Mutational analysis of a nanobody designed against toxin CcdB

The target was toxin CcdB from Caulobacteraceae.

Target sequence: MIRQYDVFNNPGASTRAKVPYVVVLQSHLFEALPTVVIAPLMRLEQSARASKVLVEVEFAGEGLVVNAAFLSHIEHRELGRSRGSLAAYEDDIRRAIDRLFTGF

Starting nanobody (the binder, numbered sequentially along its chain): QVQLQESGGGLVQSGGSLRLSCAASRNSSRVFEFGWYRQAPGNQRELVASILLGSLTEYVDSVKGRFTISRDIAENTVYLQMNSLNPEDTAVYYCKGKFGLSEDADQYWGKGTQVTVSS

All structures and binding outcomes described here were computed, not measured in experiments.

Trial 1. The binder received L56I in CDR2, with E103D and D104N in CDR3. L56 had rested against target K18, M42 and E45, E103 had touched and hydrogen-bonded to target A13 and S14, and D104 had made no lasting contact. The set was predicted to be helpful and was carried forward. I56 kept K18 and M42 but left E45, while D103 retained the hydrogen bonds and added contact with target G12. N104 remained unengaged. The shorter acid may have fitted this target loop more snugly, although no mutation could be credited alone.

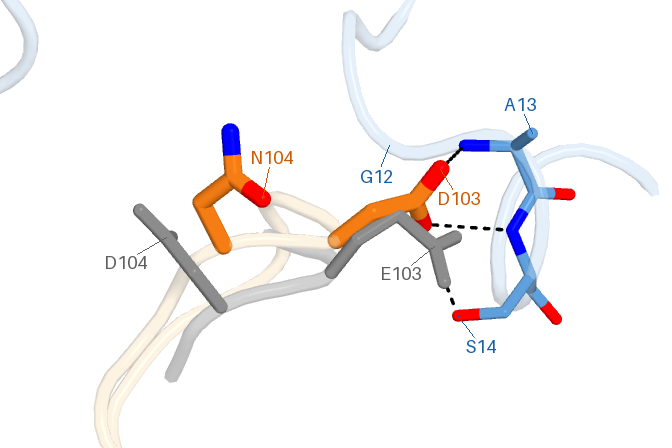
Binder E103D and D104N near target G12, A13 and S14, with old side chains gray, new ones orange and target residues blue. Throughout, dashed lines are the polar contacts of just the one model drawn; only those that persist from model to model count as bonds in the text.

Trial 2. S102W replaced a CDR3 serine that had hydrogen-bonded to E78 in a target helix. The mutation was predicted to be very harmful, and the binder could no longer be placed reliably on the target. A broad, rigid ring probably suited this polar site poorly.

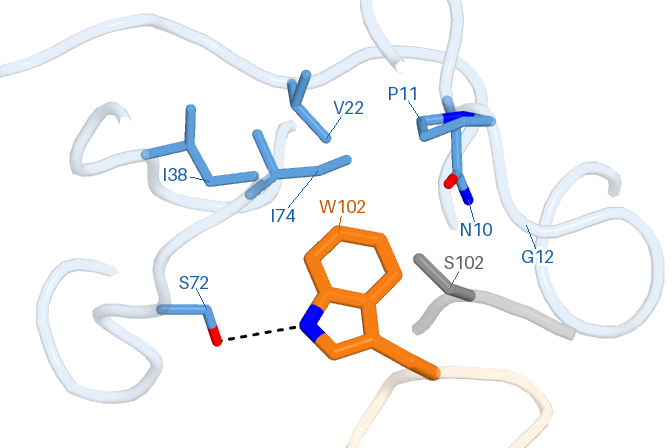
Binder S102W among target N10, P11, G12, S72 and I74.

Trial 3. V31A in CDR1 was paired with G54E in CDR2. Both original residues had only grazed target F70. Predicted to be helpful, the pair became part of the best design so far. A31 stayed marginal, whereas E54 hydrogen-bonded to target N67 and lay against F70. Nearby, binder L52 gained contact with target K18, and binder L53 lost target M42. Glutamate, offering a polar tip to an amide and a short carbon stem to a ring, was the likelier contributor, but it was not tested alone.

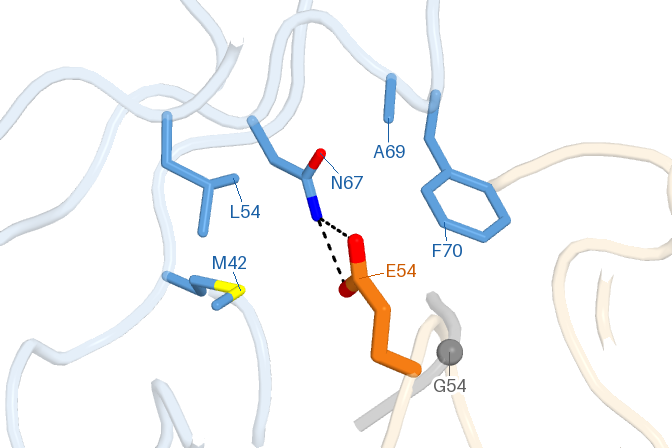
Binder G54E beside target M42, N67, A69 and F70.

Trial 4. S29G removed a CDR1 side chain that had no persistent contact with the target. The change was predicted to be harmless but brought no gain, so S29 stayed. Glycine was equally unengaged, suggesting that this position contributed little to the interface.

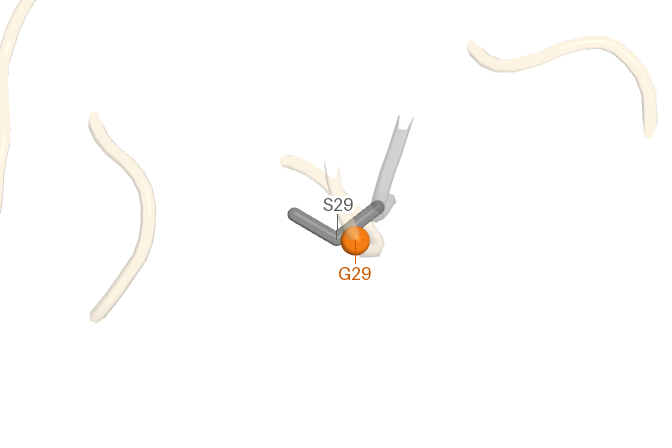
Binder S29G, with no target residue close enough to draw.

Trial 5. E58R reversed the charge of a CDR2 residue that had lain against target K18 and formed a salt bridge with it. The predicted effect was neutral, and E58 was retained. R58 found no stable partner. Binder L52 also lost K18, and binder L101 and D103 lost backbone hydrogen bonds with target T15 and S14, respectively. The contacts did not explain why these losses were tolerated, although salt bridges exposed to water often contribute little.

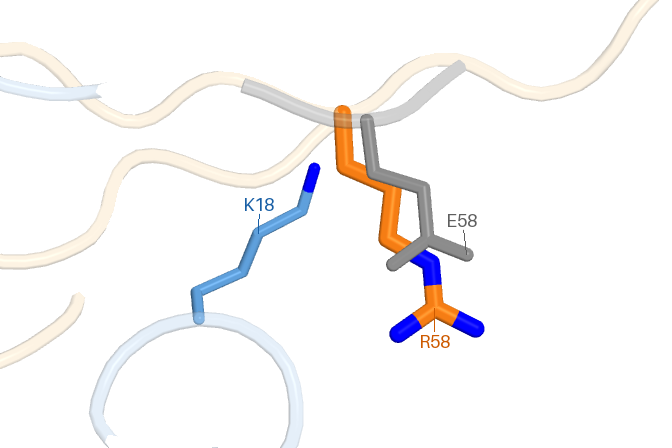
Binder E58R next to target K18.

Trial 6. Three CDR2 mutations were combined: S50E, L52K and I56V. S50 had brushed target K18, L52 had nestled against target T15, K18 and V19, and I56 had contacted target K18 and Q46. The combination was predicted to be very harmful and yielded no dependable model of the complex. Lysine at position 52 may have put a positive charge too close to K18 and the nonpolar V19, though the other mutations could have shared responsibility.

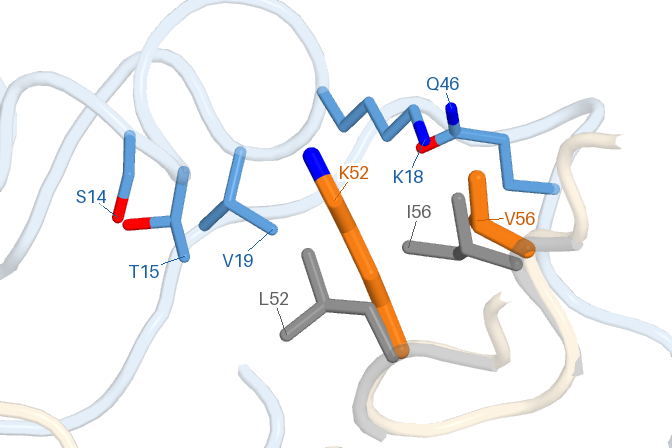
Binder I56V and L52K, overlaid on the earlier design's pose, near target T15, K18, V19 and Q46.

Trial 7. F32L, L52E and L101K altered one residue in each CDR. F32 had touched target F70 and S72, and L52 had covered target T15, K18 and V19. L101 had contacted target T15 and P40, with a hydrogen bond from its backbone to T15. The prediction was strongly harmful, with no trustworthy binding orientation. Burying two new charges where leucines had sat was probably costly, and losing the aromatic ring may have added to that cost.

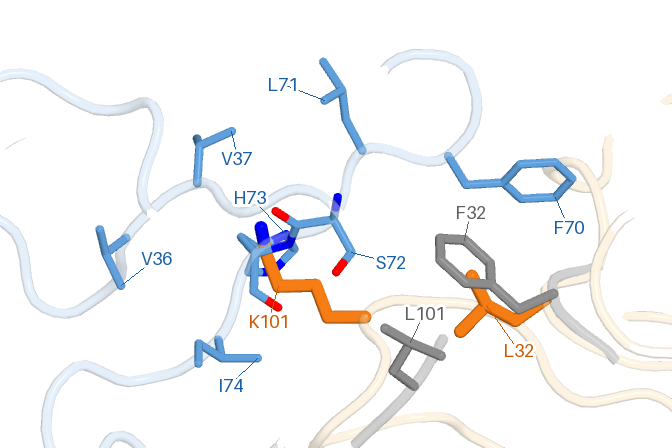
Binder L101K and F32L, overlaid on the earlier design's pose, near target F70, L71, S72 and I74.

Trial 8. S55G removed a CDR2 hydroxyl that had hydrogen-bonded to the backbone of target Q46. This was predicted to be harmful. G55 made no lasting contact, binder R30 lost its bond to the target A69 backbone, and binder E58 stopped packing against target K18. Binder L53 regained target M42 and binder D103 added a bond to target S14, without making up the difference. Beyond the lost hydroxyl, glycine's flexibility may have loosened the loop.

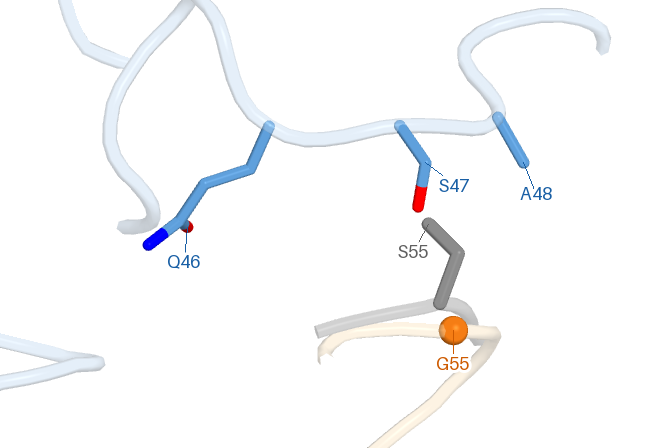
Binder S55G beside target Q46, S47 and A48.

Trial 9. L52E was combined with D103N. L52 had lain on target T15, K18 and V19, while D103 had touched target G12 and A13 and bonded to the backbone of A13 and S14. The pair was predicted to be very harmful, leaving the binder's placement uncertain. Every variant with a charge at position 52 had now fared badly, suggesting a need for a nonpolar residue, though each carried other mutations. Neutral asparagine may also have been a weaker partner for the target's backbone amides.

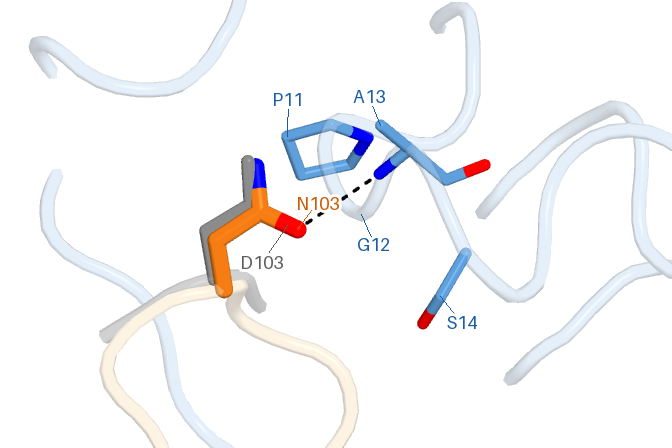
Binder D103N near target P11, G12, A13 and S14.

Trial 10. CDR2 received E54Y and I56V. E54 had bonded to target N67 and leaned on target F70, and I56 had touched target K18 and Q46. Together they were predicted to be severely harmful, and no reliable complex emerged. Tyrosine may have been unable to reproduce the N67 bond, or valine may have been too short to fill its site.

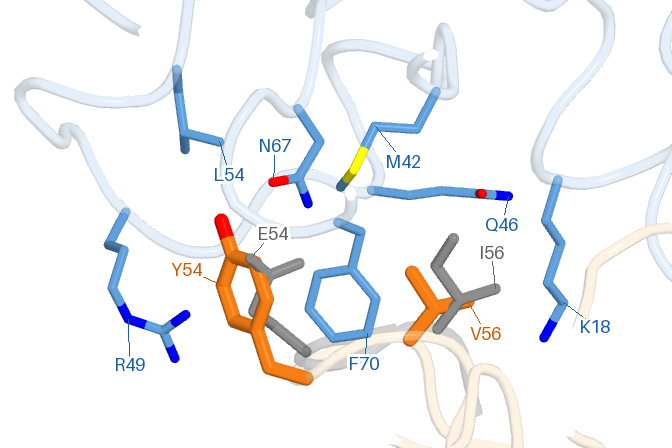
Binder E54Y and I56V near target K18, M42, Q46, N67 and F70.

Trial 11. R30K and F32G changed two CDR1 residues that had both contacted target F70. R30 had also bonded to the target A69 backbone, and F32 had touched target S72. This pairing was predicted to be very harmful, with no well-defined bound arrangement. Removing an entire ring beside F70 seemed a likelier cause than exchanging one basic residue for another, but the effects were not separated.

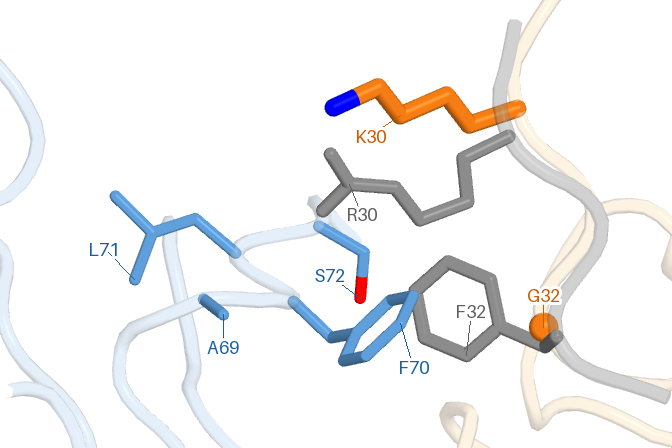
Binder R30K and F32G beside target A69, F70, L71 and S72.

Trial 12. R30K was next paired with L52I. R30 had engaged target A69 and F70, and L52 had spanned target T15, K18 and V19. The two mutations were predicted to be harmful. K30 preserved both of arginine's contacts, but I52 no longer reached V19, and binder L101 lost its backbone bond to T15. Isoleucine branches closer to the backbone than leucine and may have matched this patch less well, although a cost from lysine could not be excluded.

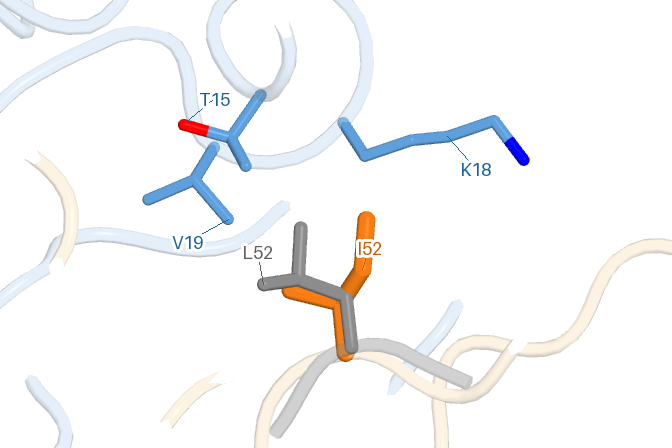
Binder L52I against target T15, K18 and V19.

Trial 13. E54F and S55I made two neighboring CDR2 residues hydrophobic. E54 had bonded to target N67 and touched target F70, and S55 had bonded to the target Q46 backbone. The exchange was predicted to be strongly harmful. F54 lay on target A69 and F70, and I55 on target M42, L44 and A48, but both hydrogen bonds were gone. Binder L53 gained M42 and a backbone bond to N67, whereas binder L52 lost target K18 and V19, and binder I56 lost Q46. The added nonpolar contact apparently could not repay the lost bonds and disturbed packing.

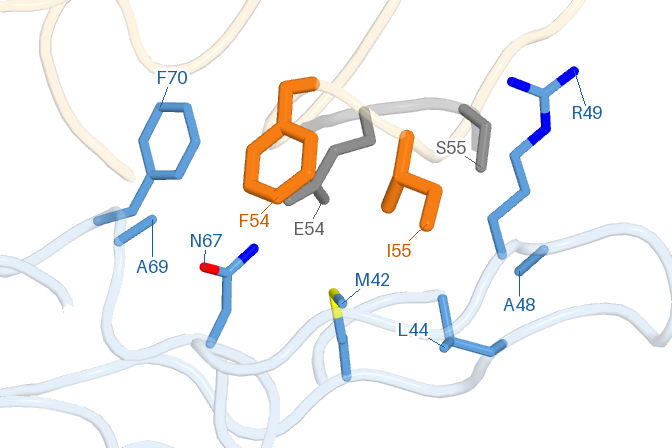
Binder E54F and S55I among target M42, L44, A48, N67, A69 and F70.

Trial 14. F32M, S102Y and D103E were introduced together. F32 had touched target F70 and S72, S102 had bonded to target E78, and D103 had held the target loop from G12 to S14. The predicted result was very harmful. M32 kept only F70, Y102 traded the E78 bond for contact with target P11 and I74, and E103 preserved the loop contacts. Binder R71 gained F70, but binder K98 and L101 lost their bonds to target S14 and T15. The tyrosine ring may have displaced CDR3, consistent with trial 2, though its share of the damage was unresolved.

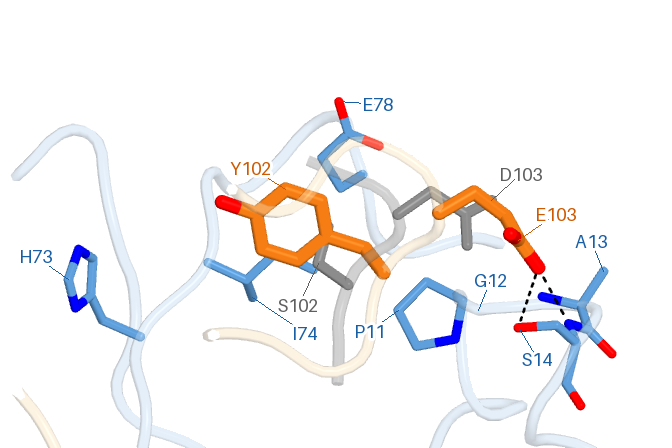
Binder D103E and S102Y near target P11, G12, A13, S14, I74 and E78.

Trial 15. F99W enlarged a CDR3 aromatic residue that had made no lasting contact with the target. It was predicted to be helpful and joined the best design so far. W99 had no stable target partner either, so direct contacts did not explain the gain. The larger ring may have supported the loop's shape.

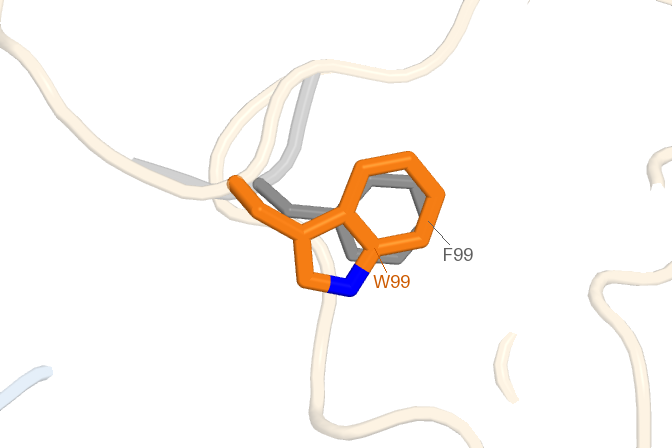
Binder F99W, with no target residue near enough to show.

Trial 16. L53V in CDR2 accompanied L101N in CDR3. L53 had sat on target P40, M42 and F70, while L101 had contacted target N10, T15 and P40 and bonded to T15 through its backbone. These mutations were predicted to be severely harmful, and the model could not settle on a binding position. Because both leucines had converged on P40, shortening one and making the other polar probably disrupted a shared hydrophobic patch.

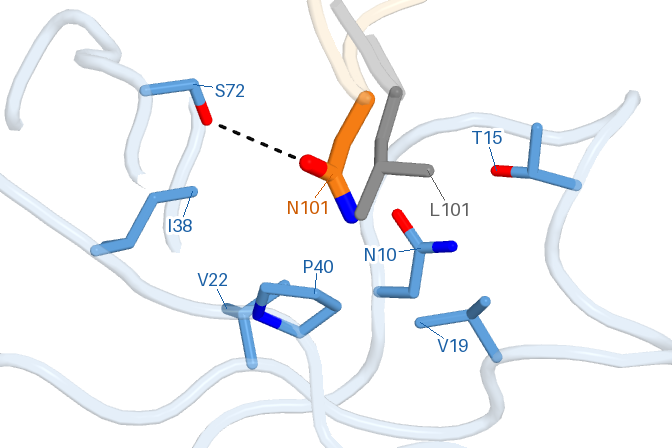
Binder L101N among target N10, T15, V19, V22 and P40.

Trial 17. S102R placed a long, basic side chain where serine had hydrogen-bonded to target E78. The substitution was predicted to be harmless, roughly matching the best design so far, and was not adopted. R102 formed a salt bridge with E78 and lay against target I74. Size alone therefore seemed not to be the obstacle here: unlike the aromatic rings, flexible arginine apparently fitted while keeping a polar link to E78.

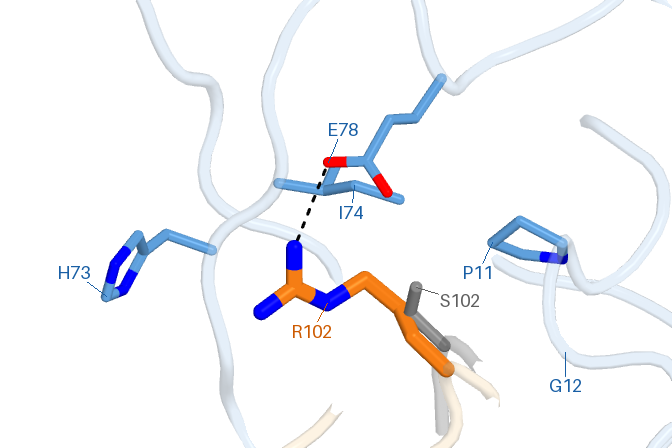
Binder S102R near target H73, I74 and E78.

Trial 18. R30P was combined with L53V. R30 had bonded to the target A69 backbone and touched target F70, and L53 had contacted target P40, M42 and F70. The pair was predicted to be very harmful. P30 kept F70 but lost the hydrogen bond, and V53 fell short of P40. New contacts linked binder F32 to target L71, binder E54 to the target A48 backbone, and binder R71 to F70. The two losses, perhaps with strain from proline, appeared to outweigh these additions.

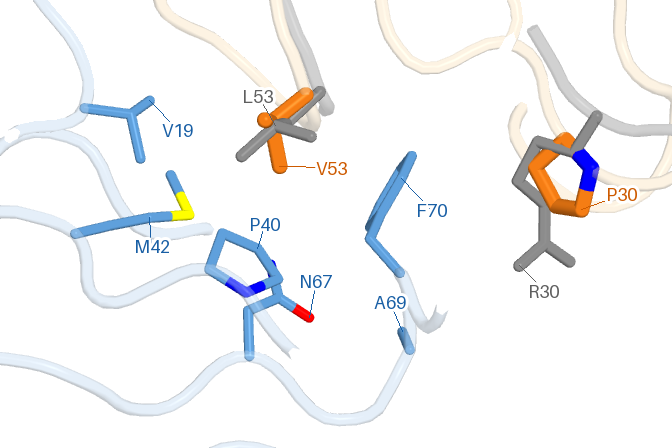
Binder L53V and R30P near target P40, M42, A69 and F70.

The best design overall came from trial 15 and carried V31A, G54E, L56I, F99W, E103D and D104N. It was predicted to be far better than the starting nanobody, with moderate confidence in its modelled interface.

Final sequence: QVQLQESGGGLVQSGGSLRLSCAASRNSSRAFEFGWYRQAPGNQRELVASILLESITEYVDSVKGRFTISRDIAENTVYLQMNSLNPEDTAVYYCKGKWGLSDNADQYWGKGTQVTVSS

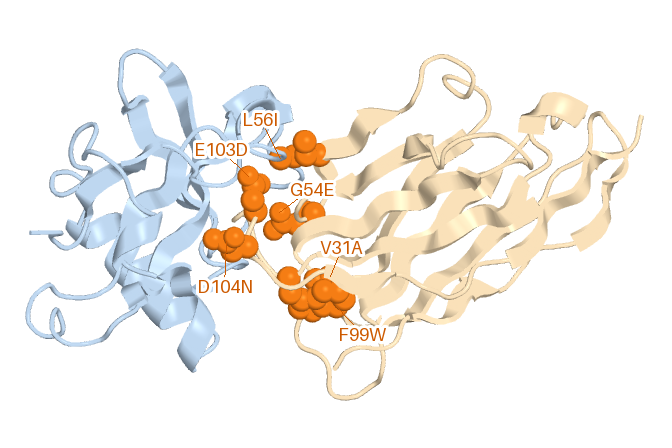
The whole final complex, with the target pale blue, the binder pale orange and side chains that differ from the start as orange spheres.

Against this target, the predictions favored a hydrophobic center of three binder leucines: L52 on target T15, K18 and V19, L53 on target P40, M42 and F70, and L101 on target N10, T15 and P40. Binder I56 extended this surface, while binder R30, aromatic F32 and framework I73 gathered around target F70. At the edges, they favored polar partners: R30 for the target A69 backbone, glutamate at 54 for target N67, serine or arginine at 102 for target E78, and K98 and an aspartate at 103 for the target loop around S14. Serine was preferred to glycine at binder position 55 and tryptophan to phenylalanine at 99, while positions 29 and 58 tolerated the changes tried.

The predictions disfavored variants that shortened the central leucines or made them polar or charged, removed the ring at 32, or put aromatic rings at 54 or 102. Most of that evidence came from combined mutations, so it supported the overall pattern more firmly than any single substitution.